Q: The target is the bacterial enzyme 5-carboxymethyl-2-hydroxymuconate isomerase, and the binder is a nanobody.
Target sequence: MPHVILEGPLDLQQFCATYKPVVKQHDGEILKLLQAYLSTRGDEALIEAIAIQNGYPVRFLVQILSRNNRTTVKLYPGTDPEKTNGVKKIIGIVARQLKACSSGVQYGANNLGEFLLE
Starting binder: QVQLVESGGGLVQPGGSLRLSCAASGSFSGAFLVGWYRQAPGEQRESVASMDYEDNIMYADSVKGRFTISRDNAKNTVALQMNSLKPEDTAVYYCHAVFDRENDEIDYWGQGTQVTVSS

This is the structural model for those sequences.
């Protein structure tokens, strides 16, 4: 299960307010981050995602939970997609976007490794 | 319910080594992530090393090449070997485990063990 913790203060409402869809394509792989949805309390967001590898689409939701200076990026359990490299790359993209817009945030415990570097 | 107990902290001179160990009262099997955090006085806690049960490992850049995380499933322990210690490594070190639930996470933290690197 792809899972990234970010430590430090993070404004999820501001992230969602400036969020822009992403489409990345290379070497028979297409990664799409589509619509984002923020919870009424502002402490959870869902992002629609598609990972296509060799014509093989995987659709899922990225879940972002942000409480007590801890933000987690993971798969929304209701979709439970096949955990392909494309799915891991999408989680990495979301984690990097959150870190880039949030000063003082650091990566915490995670299992993505090099998927966070790009 | 899981309880985590750290051991192996202490006072060491710069360049020295320490080995931290974390024992769990329950099983680490089923933990999604296990690892070590540290916190120095007046600073935010930081992840030092983490691993999943497929042995994907992450280290903080400040400790890469000096620290090694490992686990022993037979003994239900997680260890942190710390070599070439620097004064900047002085902190309380916490064992940490994350269990992933359907719509939430459950974290377990040890009580912490002090590591002091001083000449």
């Amino acid at each position: 299960m792809p899972h990234v913790i970010l430590e430090g203060p993070l404004d999820l409402q501001q992230f969602c307010a400036t969020y822009k869809p992403v489409v990345k394509q290379h070497d028979g792989e297409i990664l799409k981050l589509l619509q984002a949805y923020l919870s009424t309390r502002g402490d959870e967001a869902l992002i629609e995602a598609i990972a296509i590898q060799n014509g093989y689409p995987v659709r899922f939701l990225v879940q972002i939970l942000s409480r007590n200076n801890r933000t987690t990026v993971k798969l929304y359990p209701g979709t439970d997609p096949e955990k392909t490299n494309g799915v891991k790359k999408i989680i990495g993209i979301v984690a990097r976007q959150l870190k880039a817009c949030s000063s003082g945030v650091q990566y915490g415990a995670n299992n993505l490794g090099e998927f966070l570097l790009e | 319910q899981v309880q985590l107990v750290e051991s192996g902290g202490g006072l060491v001179q710069p360049g020295g080594s320490l080995r931290l160990s974390c024992a769990a009262s329950g099983s680490f099997s089923g933990a999604f992530l296990v690892g070590w955090y540290r916190q120095a006085p007046g600073e935010q806690r930081e992840s030092v090393a983490s691993m999943d049960y497929e042995d994907n490992i992450m280290y903080a850049d400040s400790v890469k090449g000096r620290f090694t995380i490992s686990r022993d499933n037979a003994k239900n322990t997680v260890a942190l070997q710390m070599n070439s210690l620097k004064p900047e490594d002085t902190a309380v070190y916490y064992c940490h485990a994350v269990f992933d639930r359907e719509n939430d996470e459950i974290d377990y933290w040890g009580q912490g063990t002090q590591v002091t690197v001083s000449s």
Every structure and every effect on binding discussed here is computed; no experiment has tested any of them. With the start as the first template and each chain numbered sequentially, what happens to predicted affinity for the target when D107Y is introduced into the binder? D107, in CDR3, forms a salt bridge with the target's R70.

A: Affinity is predicted to fall sharply, so the template stays. Y107 cannot be placed with confidence. The likely reason is charge: tyrosine has no negative charge to pair with R70.

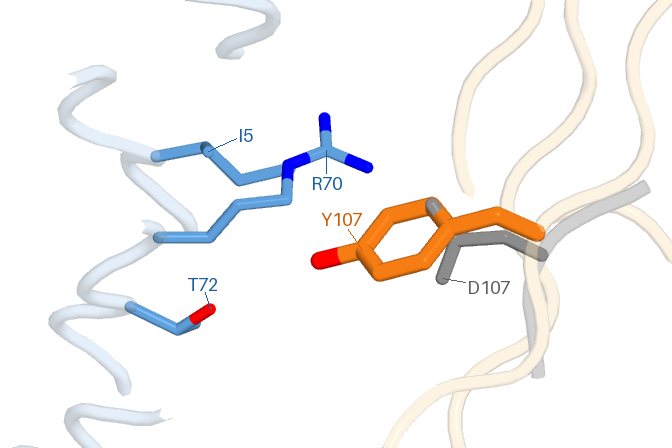
D107Y in close-up, with the old side chain in gray, the new one in orange and the target's I5, R70 and T72 in blue. The close-ups each come from a single predicted structure, whose polar contacts are dashed; the text goes by what most predictions agree on, which may be fewer bonds.

Q: Relative to the template, is F32Y/D52Y predicted to raise or lower binding? F32, in CDR1, rests against the target's M1 and H3; D52, in CDR2, sits against its N111.

A: Lower it, most likely, and by a lot; the template is kept. Neither tyrosine has a reliable modelled position, so the contacts do not show which replacement does the harm.

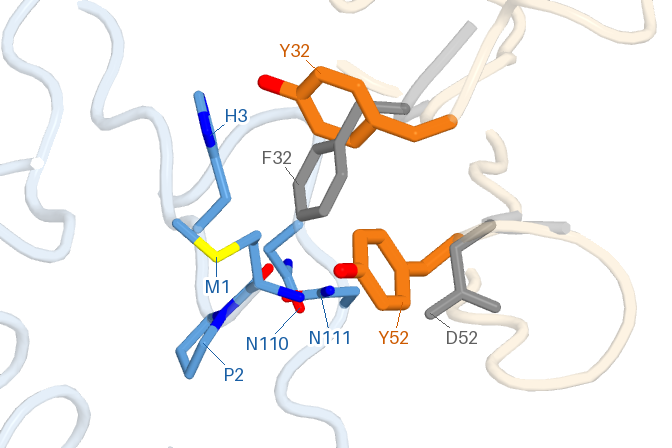
F32Y/D52Y laid onto the template's pose, near the target's M1, P2, H3, N110 and N111.

Q: Is L33W/M58H predicted to be favourable or unfavourable for binding? L33, in CDR1, nestles among the target's H3, A109, N110 and N111, while M58, in CDR2, covers N110 and G113.

A: Neither; it looks neutral in the predictions, and the template is unchanged. The whole binder shifts. W33 now lies against the target's I5 and R70, and H58 contacts the target's G108 and A109 and hydrogen-bonds to the backbone of its Y107. Meanwhile the binder's Y37 loses its hydrogen bond to the backbone of A109. New contacts probably offset lost ones.

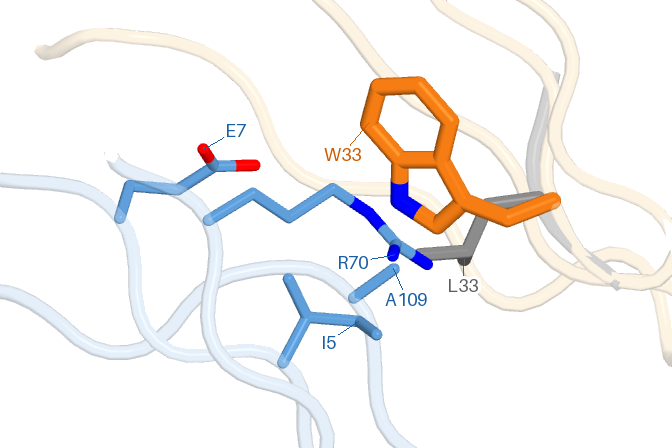
L33W, with the old binder laid onto the new pose, near the target's I5, E7, R70 and A109.

Q: If the binder carried F32N/S50E/D107S, would its predicted binding get stronger? F32 still covers the target's M1 and H3, S50 in CDR2 touches A109 and hydrogen-bonds to the backbone of N110, and D107 pairs with R70.

A: No, it would weaken greatly, by prediction, and the template stands. None of the three new side chains is placed confidently. Losing the negative charge opposite R70 probably contributes, but the three effects cannot be separated.

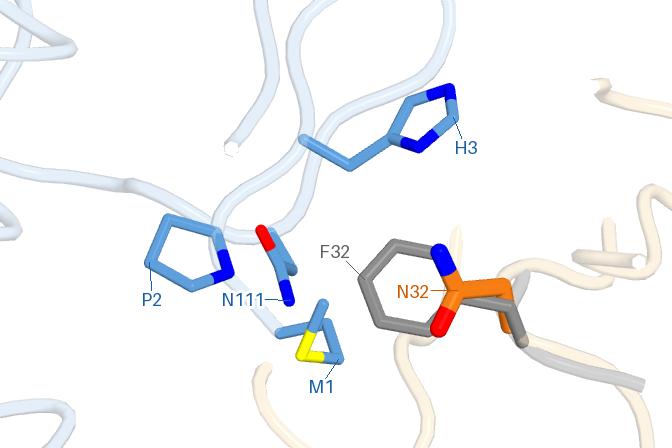
F32N laid onto the template's pose, near the target's M1, P2, H3 and N111.

Q: What happens to predicted affinity with V98K/E105Q, both in CDR3? V98 only skims the target's H3, I5 and R70. E105 does more: a salt bridge with R70, plus hydrogen bonds to H3 and T72.

A: Affinity is predicted to fall a long way; the template remains. Both new side chains lack a dependable position. The pair adds a positive charge and removes a negative one near the positively charged R70, a plausible cause of repulsion, though neither replacement is tested alone.

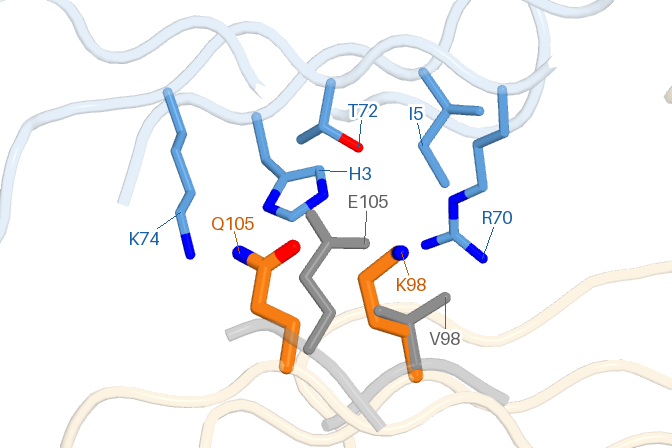
V98K/E105Q laid onto the template's pose, near the target's H3, I5, R70, T72 and K74.

Q: Is D52S alone predicted to raise or lower binding? D52 rests against the target's N111.

A: Lower it, most likely, though less severely than the previous variant. The template is kept. S52 is not confidently placed, so the contacts leave the cause open.

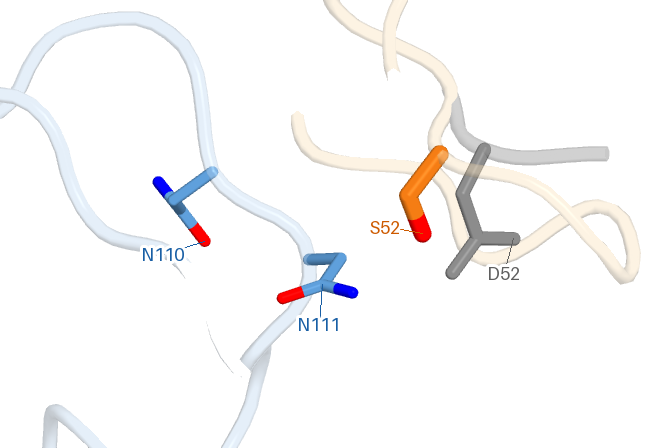
D52S laid onto the template's pose, near the target's N110 and N111.

Q: Is D52G/D100E predicted to be favourable or unfavourable? D52 touches the target's N111, and D100, in CDR3, forms a salt bridge with K74.

A: Favourable, by prediction, and this variant becomes the template. G52 scarcely reaches N111, and E100 lies loosely near the target's P77. Elsewhere, the binder's L33 reaches the target's I5, E54 hydrogen-bonds to the backbone of M1, and N56 meets L112. These added contacts may explain the gain, but it belongs to the pair, not to either replacement.

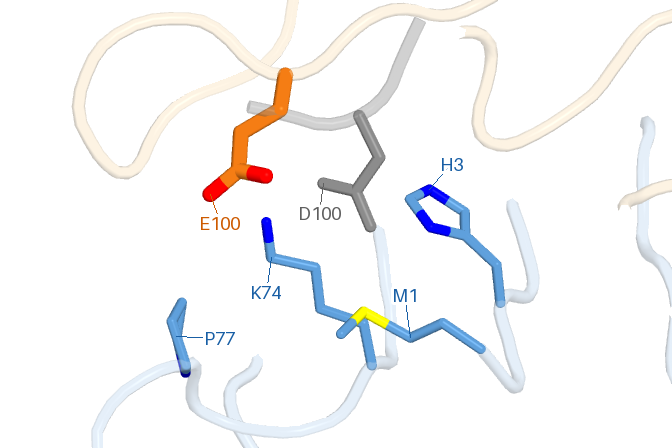
D100E in close-up, near the target's M1, H3, K74 and P77.

Q: From this new template, would G52D/M58G make predicted binding stronger? G52 has only marginal contact with the target's N111; M58 rests on N110.

A: No, binding is predicted to stay about the same, and the template does not change. D52 contacts N111 again and hydrogen-bonds to it, while G58 makes a backbone-to-backbone hydrogen bond with N110. The binder's L33 loses I5 and its N56 loses L112, which may cancel those gains.

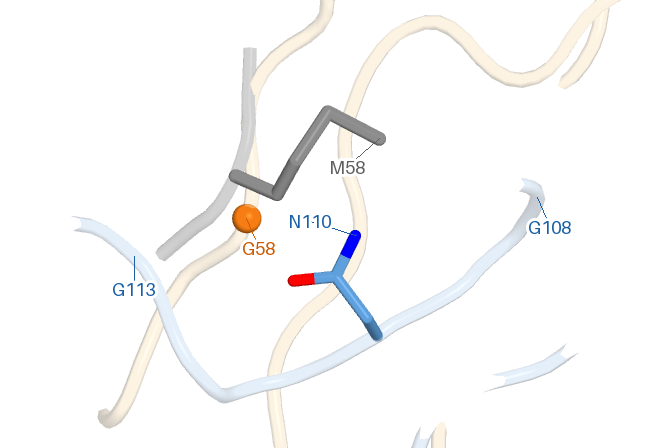
M58G in close-up, near the target's G108, N110 and G113.

Q: What happens to predicted affinity when M58G is introduced alone, leaving G52 in place? M58 still rests on the target's N110.

A: Affinity is predicted to rise, and M58G is carried forward in the template. G58 pairs backbone to backbone with N110, and the binder's S47 gains a hydrogen bond to the backbone of A109. Removing the bulky side chain probably lets the backbones meet. Since the previous variant differs only by D52, aspartate there appears to cost what M58G gains.

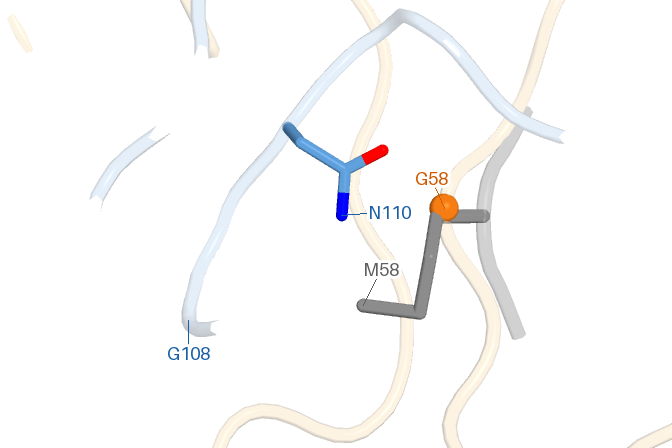
M58G in close-up, near the target's G108 and N110.

Q: Is V98E/D104Y predicted to raise or lower binding? V98 skims the target's H3, I5 and R70; D104, also in CDR3, forms a salt bridge with R67.

A: Lower it, most likely, and by a large margin, so the template stays. Neither new side chain is confidently placed. Charge alone might have favoured E98 beside R70, so the contacts do not explain this result, and the two replacements remain entangled.

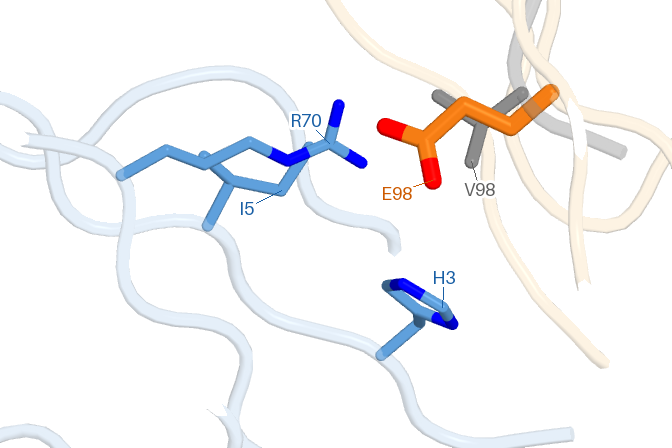
V98E laid onto the template's pose, near the target's H3, I5 and R70.

Q: Is F28S/E102R/I106V predicted to be favourable or unfavourable? F28 is in CDR1, E102 and I106 are in CDR3, and none has a lasting contact with the target.

A: Unfavourable, by prediction; the template is retained. The new residues make no lasting contact either. The one change seen is that the binder's L33 loses the target's I5, so the effect may be indirect, with no single replacement to blame.

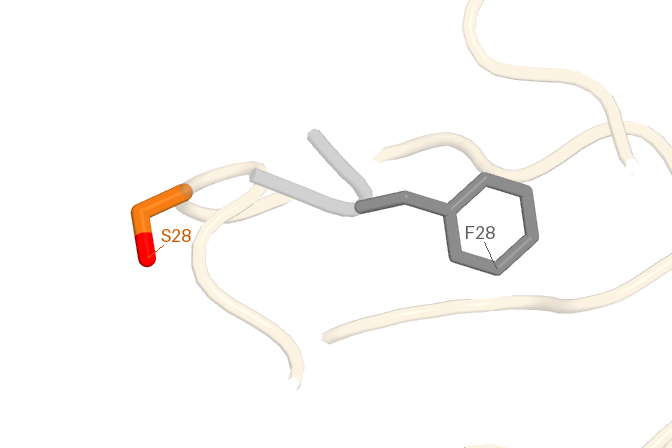
F28S, with the old binder laid onto the new pose and no target residue close enough to be drawn.

Q: If the binder carried I57T, would predicted binding get stronger? I57, in CDR2, grazes the target's N110 and G113.

A: No, it is predicted to stay about the same, and the template is unchanged. T57 gains a backbone-to-backbone hydrogen bond with G113, while neighbouring N56 swaps L112 and F115 for N111. The polar gain probably balances the lost nonpolar contact.

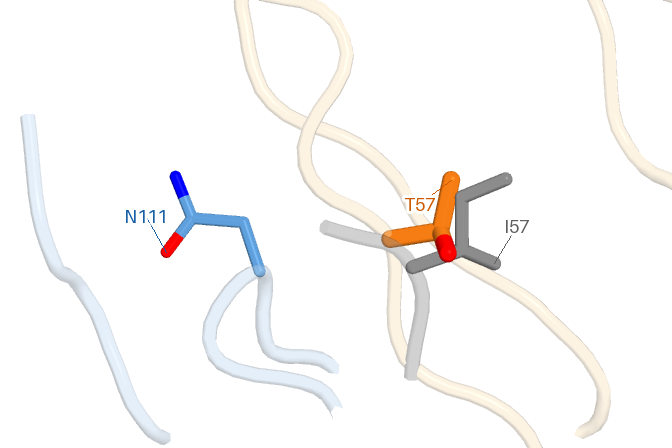
I57T in close-up, near the target's N111.

Q: What happens to predicted affinity with M51Y/I57H/E105H? M51 and I57, in CDR2, both graze the target's N110, with M51 also near N111 and I57 near G113. E105 forms salt bridges with the target's R70 and K74 and hydrogen bonds to H3 and T72.

A: Affinity is predicted to fall steeply; the template holds. All three new side chains are uncertain in position. Histidine cannot supply glutamate's negative charge to R70 and K74, a likely contributor, though the other two replacements may matter too.

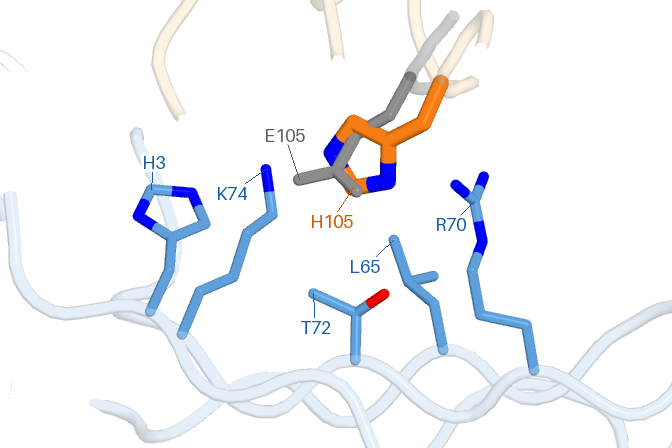
E105H in close-up, near the target's H3, L65, R70, T72 and K74.

Q: Is A31P/I57T/I106V predicted to raise or lower binding? A31, in CDR1, and I106 have no steady target contact, and I57 only grazes the target's N110 and G113.

A: Lower it, most likely, so the template stays. The contact changes match those of I57T alone, which looks neutral. The loss therefore seems to come from A31P, I106V or the combination, by a route the contacts do not show.

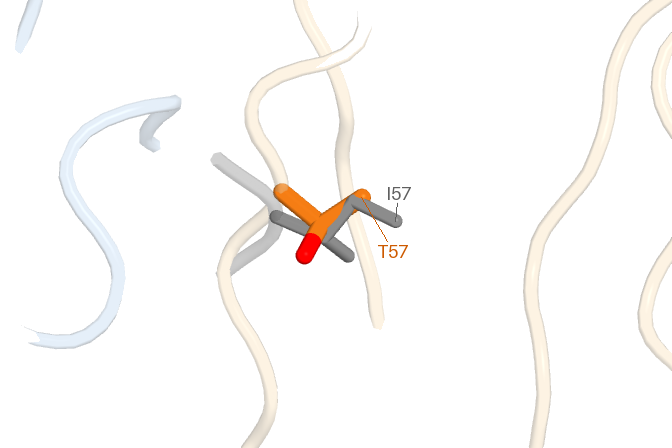
I57T in close-up, with no target residue close enough to be drawn.

Q: Is N56L predicted to be favourable or unfavourable? N56, in CDR2, lies against the target's L112 and F115.

A: Unfavourable, by prediction, and the template is kept. L56 holds both contacts and adds the target's K88, but the binder's S47 loses its hydrogen bond to the backbone of A109. Extra nonpolar contact probably does not repay the lost polar one.

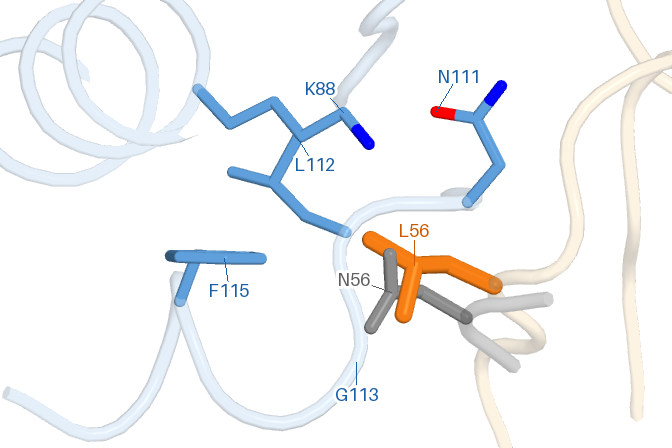
N56L in close-up, near the target's K88, N111, L112, G113 and F115.

Q: Would A31P/Y53S/I57T make predicted binding stronger? A31 and Y53, the latter in CDR2, lack steady target contacts; I57 grazes the target's N110 and G113.

A: No, it would weaken greatly, by prediction, and the template stands. The binder shifts: its S47 now engages the target's E7, but its L33 gives up H3, A109 and N110. Losing that packing is a plausible cause, though no one replacement can be held responsible.

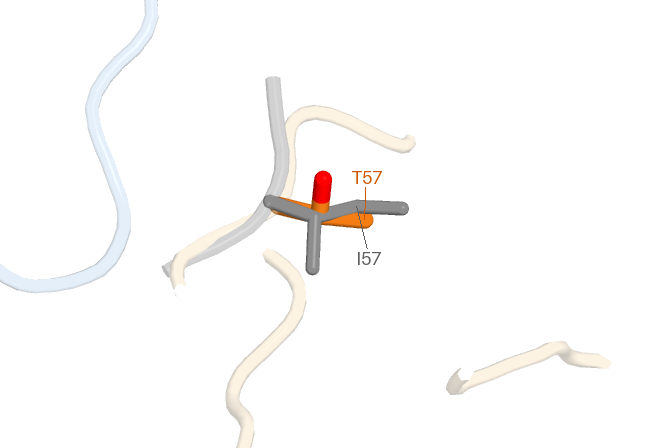
I57T, with the old binder laid onto the new pose and no target residue close enough to be drawn.

Q: What happens to predicted affinity with G58L? G58 pairs backbone to backbone with the target's N110.

A: Affinity is predicted to fall heavily; the template remains. L58 has no dependable position. Its bulk probably hinders the close backbone approach that glycine allows.

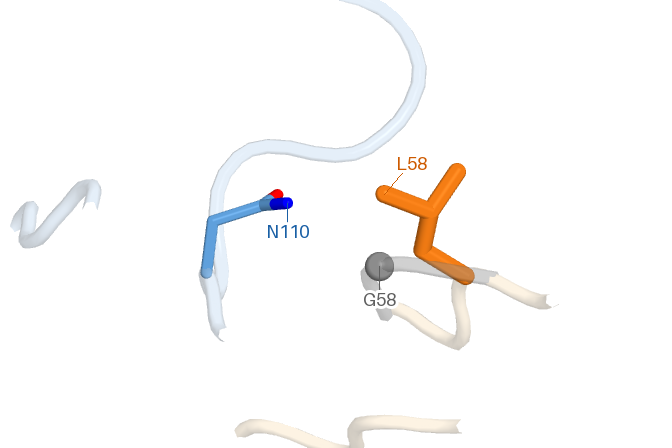
G58L in close-up, near the target's N110.

Q: Is I57N/V98Y/D104Y predicted to raise or lower binding? I57 grazes the target's N110 and G113, V98 skims its H3, I5 and R70, and D104 pairs with its R67.

A: Raise it, most likely, and this variant becomes the template. Y98 now lies firmly against H3, I5 and R70, and the binder's N56 forms backbone-to-backbone hydrogen bonds with L112 and G113. Y104 has no steady contact, so the R67 salt bridge is gone, and E105 loses its links to H3 and K74. Tyrosine's large aromatic surface at 98 probably helps, but the gain belongs to all three replacements together.

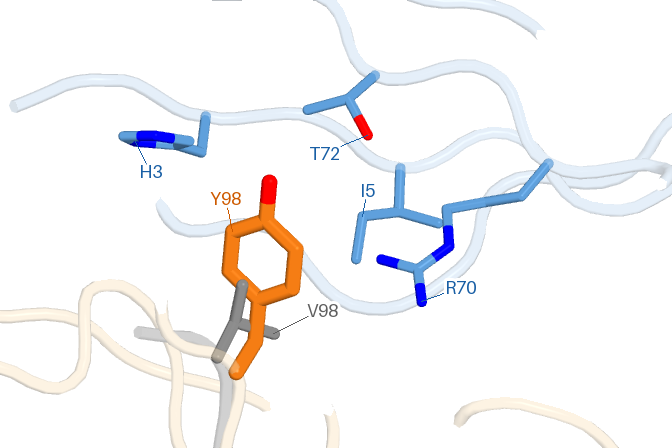
V98Y in close-up, near the target's H3, I5, R70 and T72.

Q: Is D107G predicted to be favourable or unfavourable in this template? D107 still forms its salt bridge with the target's R70.

A: Unfavourable, by prediction, and strongly so; the template is unchanged. G107 makes no steady contact. The binder's E105 gains contacts with L65 and T72 and a hydrogen bond from its backbone to R70, but these evidently do not compensate. The missing charge at 107 is the likely reason.

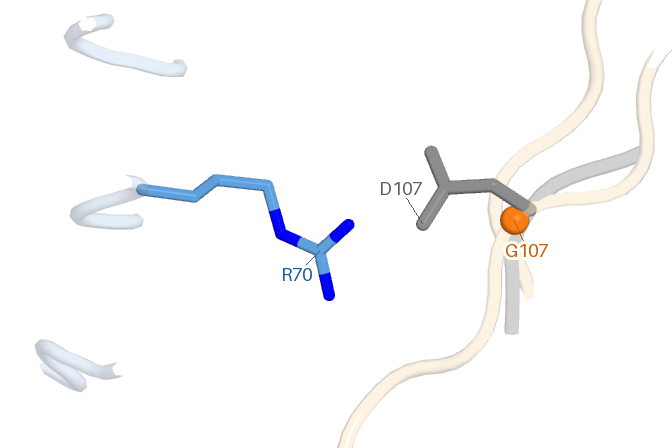
D107G in close-up, near the target's R70.

Q: Which design is the overall best by prediction, and what does this target want from a binder?

A: The best is the variant that brought in I57N/V98Y/D104Y, on top of D52G/D100E and M58G. It is predicted to bind far better than the start, with moderate confidence in its interface.
Final binder: QVQLVESGGGLVQPGGSLRLSCAASGSFSGAFLVGWYRQAPGEQRESVASMGYEDNNGYADSVKGRFTISRDNAKNTVALQMNSLKPEDTAVYYCHAYFERENYEIDYWGQGTQVTVSS

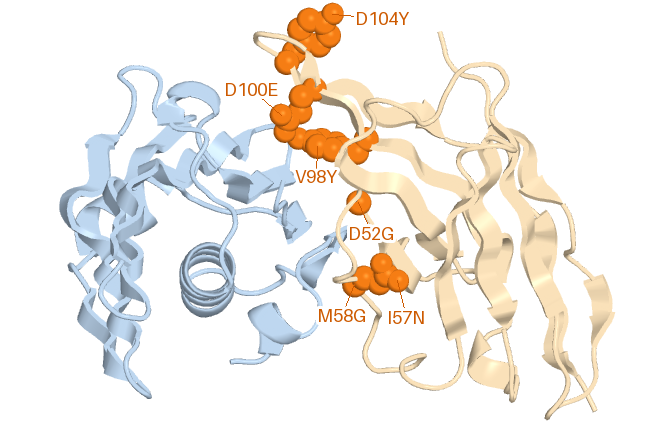
The whole final complex, target pale blue and binder pale orange, with the side chains that differ from the start as orange spheres.

The predictions favor negative charge facing the target's R70. Keep aspartate at 107: tyrosine and glycine each fail alone, and serine fails in a combination. Keep glutamate at 105 too, though glutamine and histidine were tried there only alongside other replacements. E100 suits the target's K74 in the final model.

Against the target's H3 and I5, the predictions favor nonpolar or aromatic surface: F32, L33 and Y98. At 98, lysine and glutamate both appear in losing combinations and tyrosine in a winning one, so avoiding charge there is sensible but unproven.

Along the target's N110 to G113, close backbone contact matters in the models. Glycine suits binder position 58 and leucine does not. Glycine also looks best at 52, where serine loses to the original aspartate. Keep polar N56 rather than leucine, and S47 and S50 for their hydrogen bonds to the target's backbone. Position 57 tolerates threonine. Finally, residues without direct contact still deserve caution, since combinations altering 28, 31, 53, 102 or 106 are all predicted to weaken binding.